# A nanobody against a Sphingomonas PqqD family protein

The starting design was a nanobody set against a mostly helical surface of its target, a PqqD family protein from Sphingomonas.

Target sequence: MSDVRVRRAPDLITAPLDDGAMIMDIAGGNFLELNRTAARIWDLLDTPNTVSGLCALMLDRYDVTPELCAAQIEAWMADMREQKLIVVEQD

Starting nanobody: QVQLQESGGGLVQPGGSLRLSCAASGFTISTATMGWFRQAPGKEREFVAASARGGRGINYADSVKGRFTISTDNAKNTVYLQMNSLNSGDTAVYYCAALIDRLDDDDDDDLKLYWGQGTQVTVSS

Computed backbone of the complex, before any changes:
Amino acid sequence: MSDVRVRRAPDLITAPLDDGAMIMDIAGGNFLELNRTAARIWDLLDTPNTVSGLCALMLDRYDVTPELCAAQIEAWMADMREQKLIVVEQD
Amino acid sequence: QVQLQESGGGLVQPGGSLRLSCAASGFTISTATMGWFRQAPGKEREFVAASARGGRGINYADSVKGRFTISTDNAKNTVYLQMNSLNSGDTAVYYCAALIDRLDDDDDDDLKLYWGQGTQVTVSS
């Protein structure tokens, strides 16, 4: 099942940058810089969402293909889970 | 400026193999989502394969799974499509595509899709 629901991990602060965003892990004292694409997807996770939900929002704004959009979001989610910046919600 | 240049198409017998190349310039492929699409005469362009972030998100159309492989060479800024076990249904023009997060001159909220010119693959019957 590739359409899991995710949310931002707790206790993170997001600071916008000119070409992306900075995520600050207050408890860990760590920083991560997001590029523009990752920052847009991160903004959409202001509420919990899925790959298909995020893709639908991106397709509403941009004239792109669903398949490339989904691939990009899946890769982003894999990176963010690896760094513990998002967590999977269980229903 | 973004350019995508496909090569490697040609005529091949059923059951044969070809490798397509897409040389990219004006951006770094490891930061983009790269894909292959194809269009047969009289049909809509259809998805074939995608590779995001230099291979982290790989996906294939059901019709090509197990036969086609997308890969990247970041040092050459080139994406490939290895096509094995070709059949007549694979005859099409194959297009390289890139999804790039690119600033426009008056808006930084600009996700764009770019296409190559295409390379013909013909599987003889």
């Amino acid at each position: 099942m590739s359409d899991v629901r995710v949310r931002r991990a707790p206790d993170l602060i997001t600071a916008p940058l000119d070409d992306g965003a900075m995520i600050m892990d207050i408890a860990g004292g760590n920083f991560l810089e997001l590029n523009r694409t990752a920052a847009r997807i991160w903004d959409l996770l202001d509420t919990p969402n899925t790959v298909s939900g995020l893709c639908a929002l991106m397709l509403d704004r941009y004239d792109v293909t669903p398949e490339l959009c989904a691939a990009q979001i899946e890769a982003w989610m894999a990176d963010m889970r690896e760094q513990k910046l998002i967590v999977v919600e269980q229903d | 400026q973004v350019q995508l240049q496909e090569s490697g198409g040609g005529l091949v017998q059923p059951g044969g193999s070809l490798r397509l190349s897409c040389a990219a310039s004006g951006f770094t492929i490891s930061t983009a989502t790269m894909g292959w699409f194809r269009q047969a005469p009289g049909k809509e362009r259809e998805f074939v394969a995608a590779s995001a972030r230099g291979g982290r998100g790989i996906n294939y159309a059901d019709s090509v799974k197990g036969r086609f492989t997308i890969s990247t060479d970041n040092a050459k800024n080139t994406v490939y499509l290895q096509m094995n076990s070709l059949n007549s249904g694979d005859t099409a023009v194959y297009y390289c595509a890139a999804l790039i997060d690119r600033l426009d001159d008056d808006d930084d909220d600009d996700l764009k899709l770019y296409w190559g010119q295409g390379t013909q693959v013909t599987v003889s019957s």

Residues are numbered sequentially along each chain, not by an antibody scheme. All structures and binding effects here were computed, not measured.

The nanobody's CDR1 and framework lay against target Thr65, Glu67 and Leu68. CDR2 reached along that helix, its arginines pairing with target Asp79 and Glu82. CDR3 rested leucines on target Tyr62 and Val64, and brought Asp101 to target Arg36, Thr37 and Arg40. Every mutation below was in the nanobody, and this design was the initial running best.

1. The variant had glutamate in place of Asp109, which grazed target Arg40, and serine in place of Leu113, which packed against target Val64. Predicted affinity fell sharply, and the start remained the running best. No reliable pose emerged. Lost cover over Val64 may have mattered, but neither mutation was tested alone.

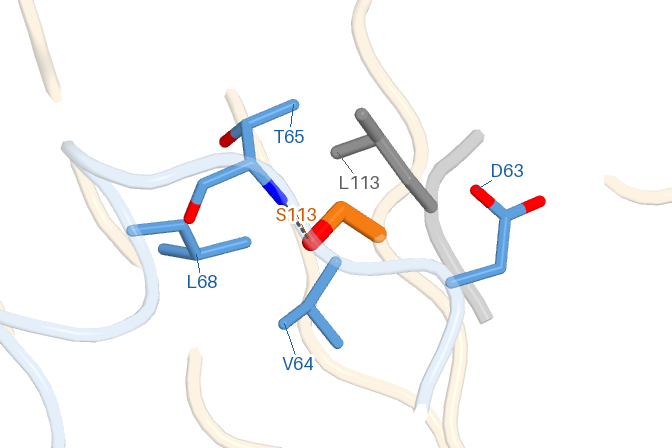
Serine in place of Leu113 near target Val64 and Thr65, with the old side chain gray, the new one orange and the target blue. In every panel, a dashed line is a polar contact in that particular model; the discussion ignores those that don't recur across predictions.

2. Asparagine went in place of Leu111, a CDR3 residue resting on target Tyr62. This was expected to be a far weaker binder and was dropped. It could not be placed with confidence, perhaps because a polar amide makes a poor partner for the aromatic ring.

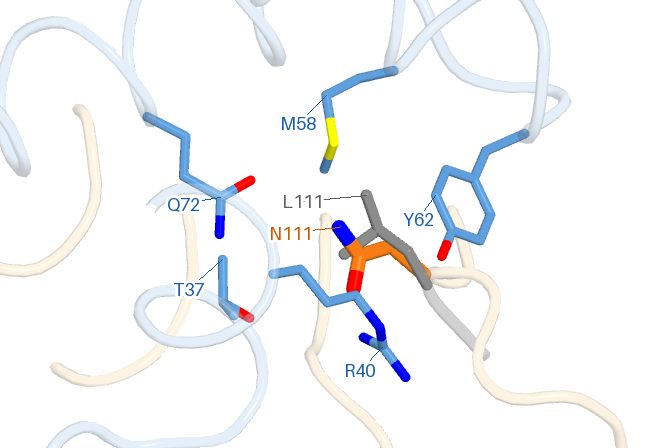
Asparagine in place of Leu111, overlaid on the earlier pose near target Tyr62.

3. In CDR2, histidine stood in place of Arg53, which had a salt bridge to target Asp79. Predicted affinity rose, making this the running best. His53 hydrogen-bonded to Asp79 and added packing against target Ala75. A compact ring may suit this spot by keeping a polar link while covering the small alanine.

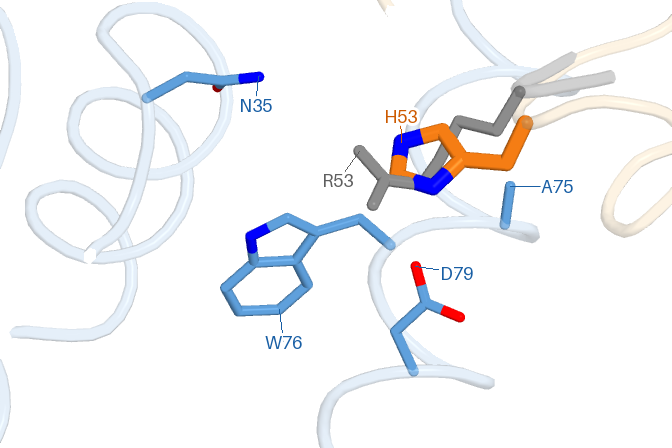
Histidine in place of Arg53 beside target Ala75 and Asp79.

4. Isoleucine was put in place of Leu111, which now touched target Tyr62 and Val64. The variant was predicted to bind more weakly and was not kept. Ile111 held Tyr62 but traded Val64 for target Arg40, whose salt bridge shifted from binder Asp110 to Asp109. Since both side chains are hydrophobic, leucine's shape probably mattered.

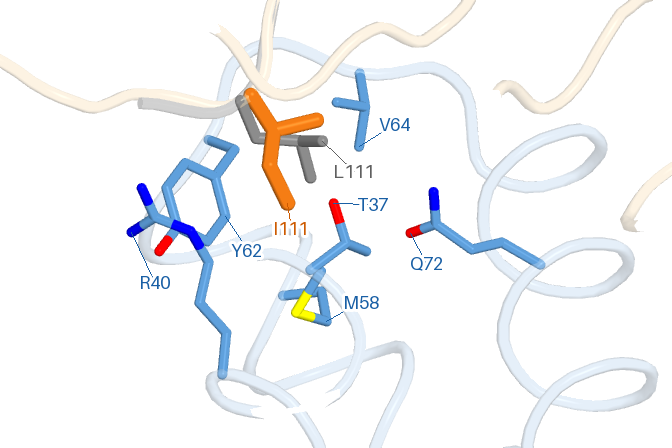
Isoleucine in place of Leu111 among target Arg40, Tyr62 and Val64.

5. This variant combined leucine in place of Ala50, which skimmed target Leu68 and Ala71, with lysine in place of Arg56, which touched target Ala75 and formed salt bridges to Asp79 and Glu82. The pair was expected to reduce affinity greatly and was discarded. With no dependable pose, crowding by leucine and poorer bridging by lysine were both possible explanations.

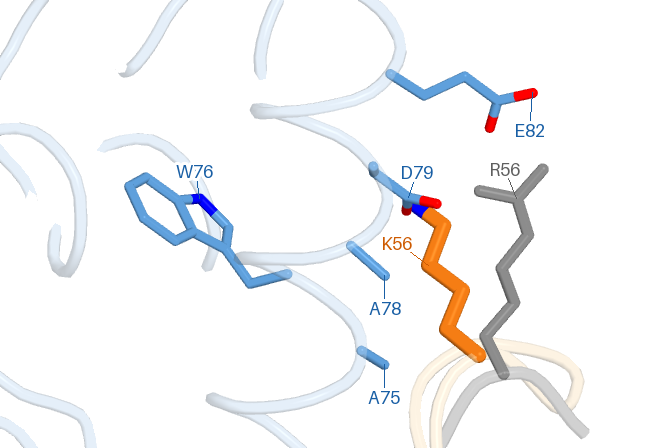
Lysine in place of Arg56, overlaid on the earlier pose near target Asp79 and Glu82.

6. Tyrosine went in place of Asp110, a CDR3 salt-bridge partner of target Arg36 and Arg40. Predicted affinity held about level, and the running best stood. Tyr110 packed against Arg36, while binder Asp101 gained a hydrogen bond to that arginine's backbone. Either these contacts compensated or the lost bridges had contributed little.

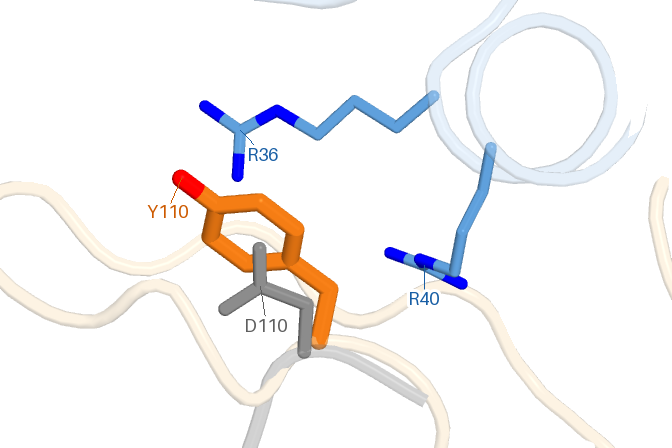
Tyrosine in place of Asp110 beside target Arg36 and Arg40.

7. The mutations were serine in place of Gly57, which brushed target Ala71 and Ala75, and tyrosine in place of Leu111, the contact with target Tyr62 and Val64. The variant was predicted to bind far more weakly and was set aside. Its pose was uncertain. Given the earlier losses at position 111, the bulky tyrosine was a plausible but unproven cause.

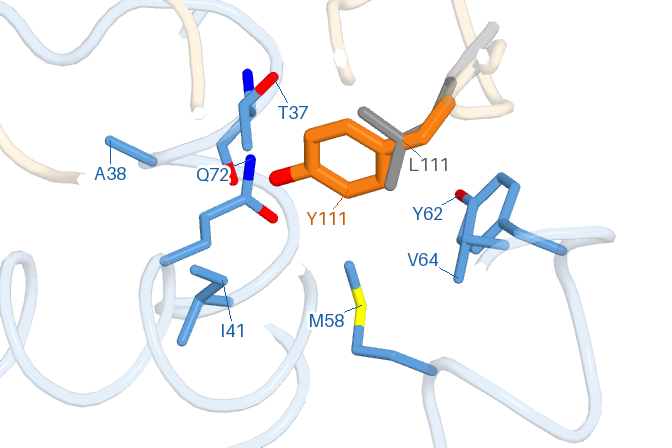
Tyrosine in place of Leu111, overlaid on the earlier pose near target Tyr62 and Val64.

8. Serine alone stood in place of Leu111, the residue covering target Tyr62 and Val64. Predicted affinity fell steeply, leaving the running best unchanged. No convincing pose was found. Serine was probably too small and polar to cover that patch.

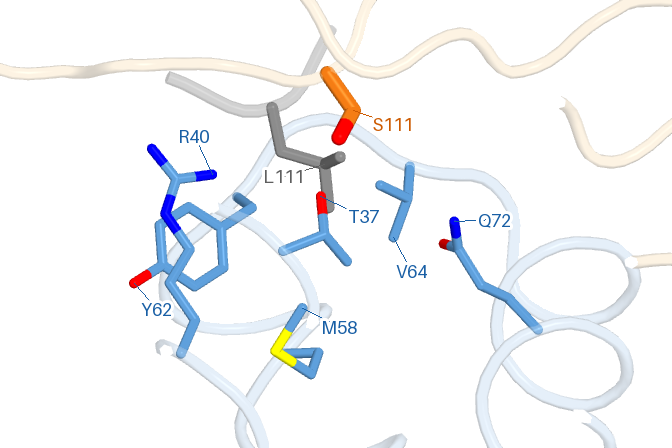
Serine in place of Leu111 near target Tyr62 and Val64.

9. CDR1 received tryptophan in place of Thr33, which packed against target Leu68. This was expected to be a much weaker binder and went no further. The complex could not be modelled reliably, possibly because the large indole had no room against the helix.

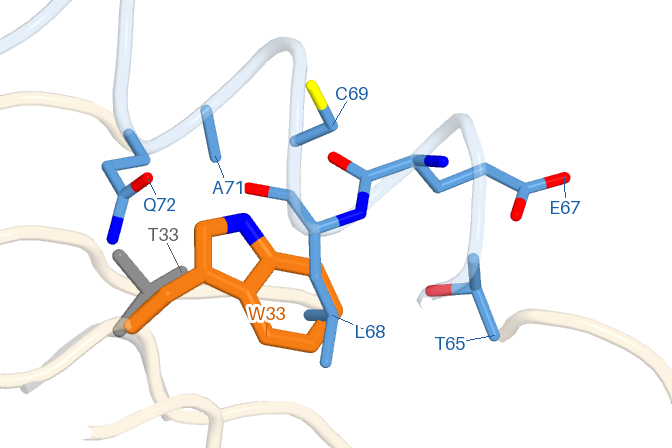
Tryptophan in place of Thr33, overlaid on the earlier pose near target Leu68.

10. The variant carried asparagine in place of Arg56, Asp101 and Asp110, and methionine in place of Leu103. Arg56 had paired with target Asp79 and Glu82, both aspartates had paired with target Arg36 and Arg40, and Leu103 had leaned on Arg36. The set was expected to reduce affinity and was dropped. Asn56 lay against target Ala75 and Ala78, Asn101 touched target Thr37 without its former hydrogen bonds, Asn110 grazed target Tyr62, and Met103 had no lasting contact. Binder His53 also lost its bond to Asp79. Removing so many polar links probably hurt, though no single mutation could be blamed.

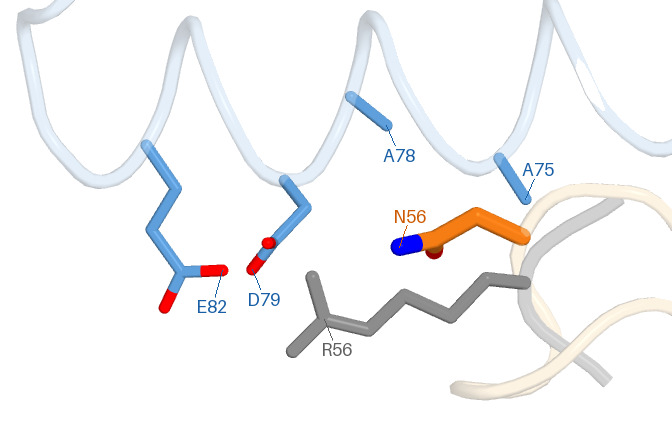
Asparagine in place of Arg56 near target Ala75, Ala78, Asp79 and Glu82.

11. Glycine went in place of Asp110, the partner of target Arg36 and Arg40, and glutamate in place of Leu113, which sat on target Val64. Predicted to bind more tightly, this became the running best. Gly110 hardly reached the arginines, but Glu113 kept Val64, added packing against target Thr65 and Leu68, and hydrogen-bonded to Thr65's backbone and side chain. Binder Leu99 gained target Gln72, while Leu111 lost Val64. Glutamate's nonpolar stem and polar tip seemed well matched here, although glycine's flexibility may also have helped.

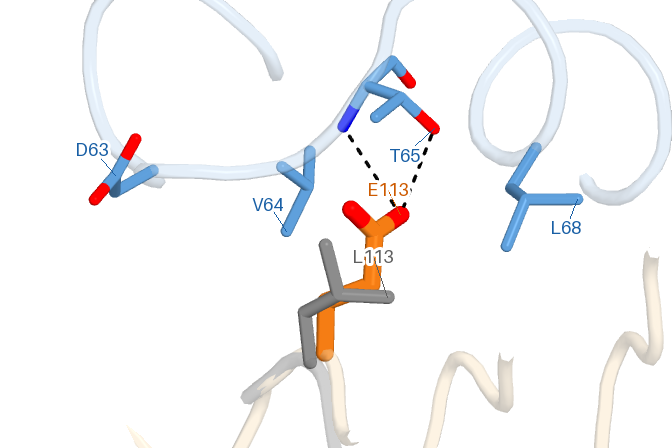
Glutamate in place of Leu113 beside target Val64, Thr65 and Leu68.

12. This variant had leucine in place of Gly57, which skimmed target Ala71 and Ala75, and lysine in place of Leu111, which touched target Tyr62. Predicted affinity fell heavily, and neither mutation was kept. Leu57 packed against target Ala71, Glu74 and Ala75, but Lys111 found no stable contact, and binder Lys112 met Tyr62 instead. Binder Leu103 also left target Asp19. A charge at position 111 may have unsettled CDR3, though Leu57 could have contributed.

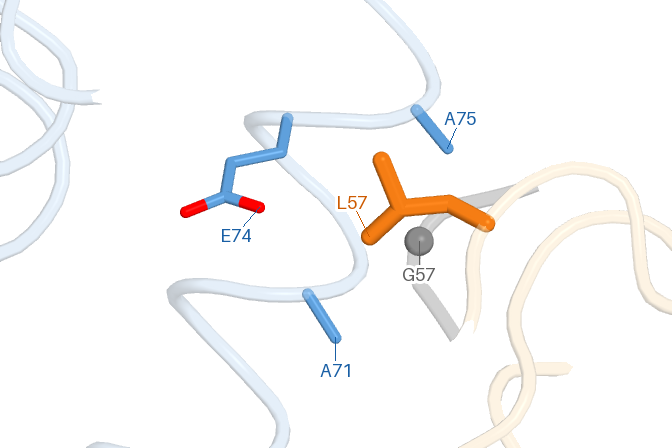
Leucine in place of Gly57 beside target Ala71, Glu74 and Ala75.

13. The mutations were serine in place of Gly57, aspartate in place of Leu99, isoleucine in place of Leu103 and aspartate in place of Gly110. On the target, Gly57 had brushed Ala71 and Ala75, Leu99 had packed against Val64, Leu68 and Gln72, Leu103 had touched Asp19 and Arg36, and Gly110 had grazed Arg36 and Arg40. The combination was expected to enhance affinity and became the running best. Ser57 hydrogen-bonded to target Glu74 and the Ala71 backbone, Asp99 retained Val64 and Leu68, and neither Ile103 nor Asp110 held a contact. Binder Ala52 regained Ala71, Glu113 lost Leu68, and Arg102 paired with target Asp19 despite nearing the like-charged Arg36. The new polar links may explain the gain, but no mutation was isolated. Ser57's presence here also strengthened the suspicion that Tyr111 had caused the loss in variant 7.

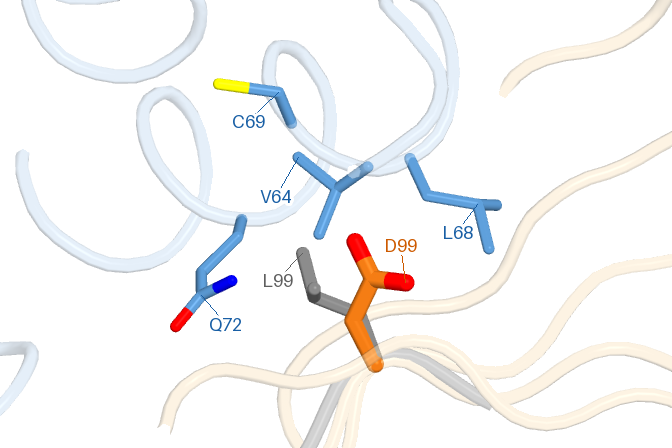
Aspartate in place of Leu99 near target Val64, Leu68 and Gln72.

14. Phenylalanine went in place of Ala52, and serine in place of Ala98, Asp99 and Asp101. On the target, Ala52 had touched Ala71, Ala98 had grazed Leu68, Asp99 had packed against Val64 and Leu68, and Asp101 had touched Asn35 and hydrogen-bonded to Thr37. The variant was predicted to bind much more weakly and was discarded. No trustworthy pose showed why, though crowding at Ala71 or lost bonds to Thr37 could have contributed.

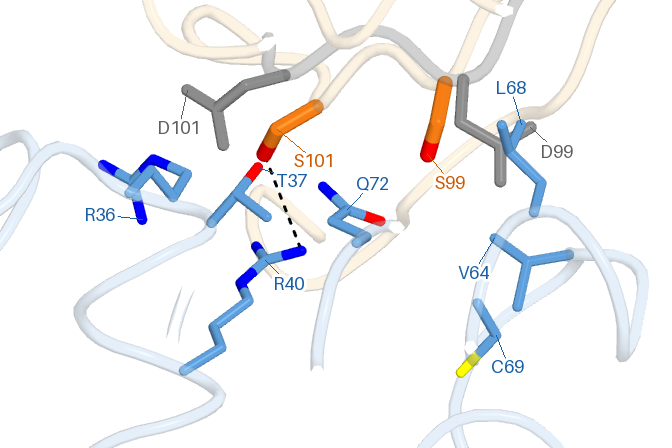
Serine in place of Asp99 and Asp101 near target Thr37, Val64 and Leu68.

15. This variant had leucine in place of Thr33, phenylalanine in place of Met34, asparagine in place of Arg102 and tyrosine in place of Leu111. On the target, Thr33 and, more faintly, Met34 had touched Leu68, Arg102 had paired with Asp19, and Leu111 had covered Thr37, Tyr62 and Val64. Predicted affinity fell a long way, so the running best stood. The pose was unresolved, but added bulk at positions 33 and 111 echoed earlier losses.

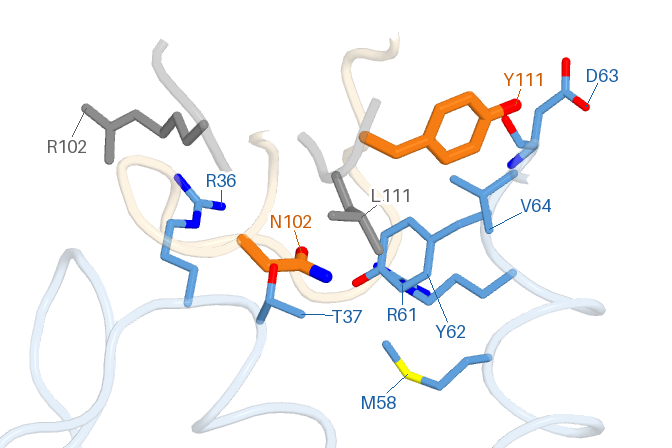
Tyrosine in place of Leu111 and asparagine in place of Arg102, overlaid on the earlier pose near target Arg36, Tyr62 and Val64.

16. Asparagine stood in place of Asp101, which hydrogen-bonded to target Thr37, and aspartate in place of Leu111, which packed against target Thr37, Tyr62 and Val64. This was expected to be a far weaker binder and was not kept. It had no credible pose. A carboxylate on that largely nonpolar patch was probably costly, though Asn101 may have shared the blame.

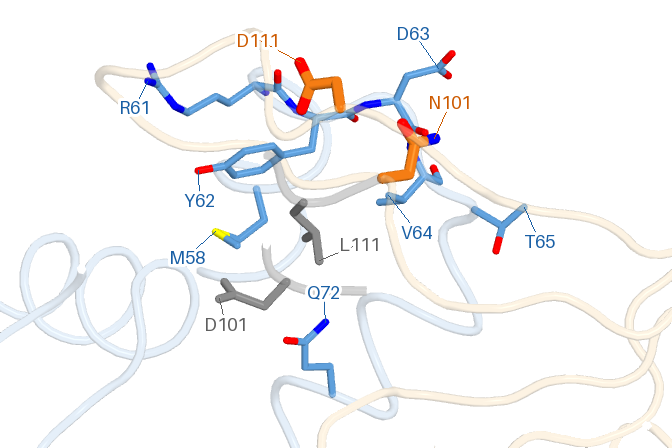
Asparagine in place of Asp101 and aspartate in place of Leu111, overlaid on the earlier pose near target Tyr62 and Val64.

The best design overall was variant 13, with a confidently modelled interface and predicted affinity far above the start. It differed from the start by His53, Ser57, Asp99, Ile103 and Glu113.

Final nanobody: QVQLQESGGGLVQPGGSLRLSCAASGFTISTATMGWFRQAPGKEREFVAASAHGGRSINYADSVKGRFTISTDNAKNTVYLQMNSLNSGDTAVYYCAADIDRIDDDDDDDLKEYWGQGTQVTVSS

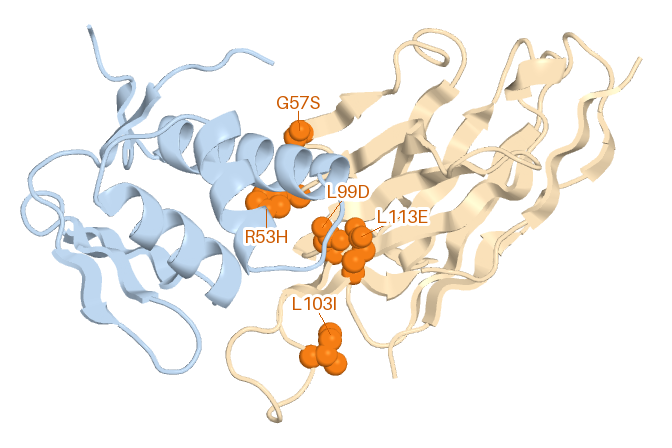
The final complex, with the target pale blue, the nanobody pale orange and side chains that differ from the start as orange spheres.

Against this target, the predictions favor keeping binder Leu111 over target Tyr62 and Val64, since every variant replacing it lost ground, even with isoleucine. They favor a modest side chain such as threonine at binder position 33, facing target Leu68, and histidine at 53, between target Ala75 and Asp79.

With less certainty, because these positions changed only alongside others, they favor well-placed polar partners: binder Arg56 for target Asp79 and Glu82, Ser57 for target Ala71 and Glu74, Asp101 for target Thr37, and Glu113 for target Thr65. Binder position 110 appeared tolerant, and its salt bridges dispensable. The predictions argue against polar, charged or aromatic replacements at 111 and, more tentatively, against extra bulk at 33, 50 and 52, where the nanobody lay close to the target helix.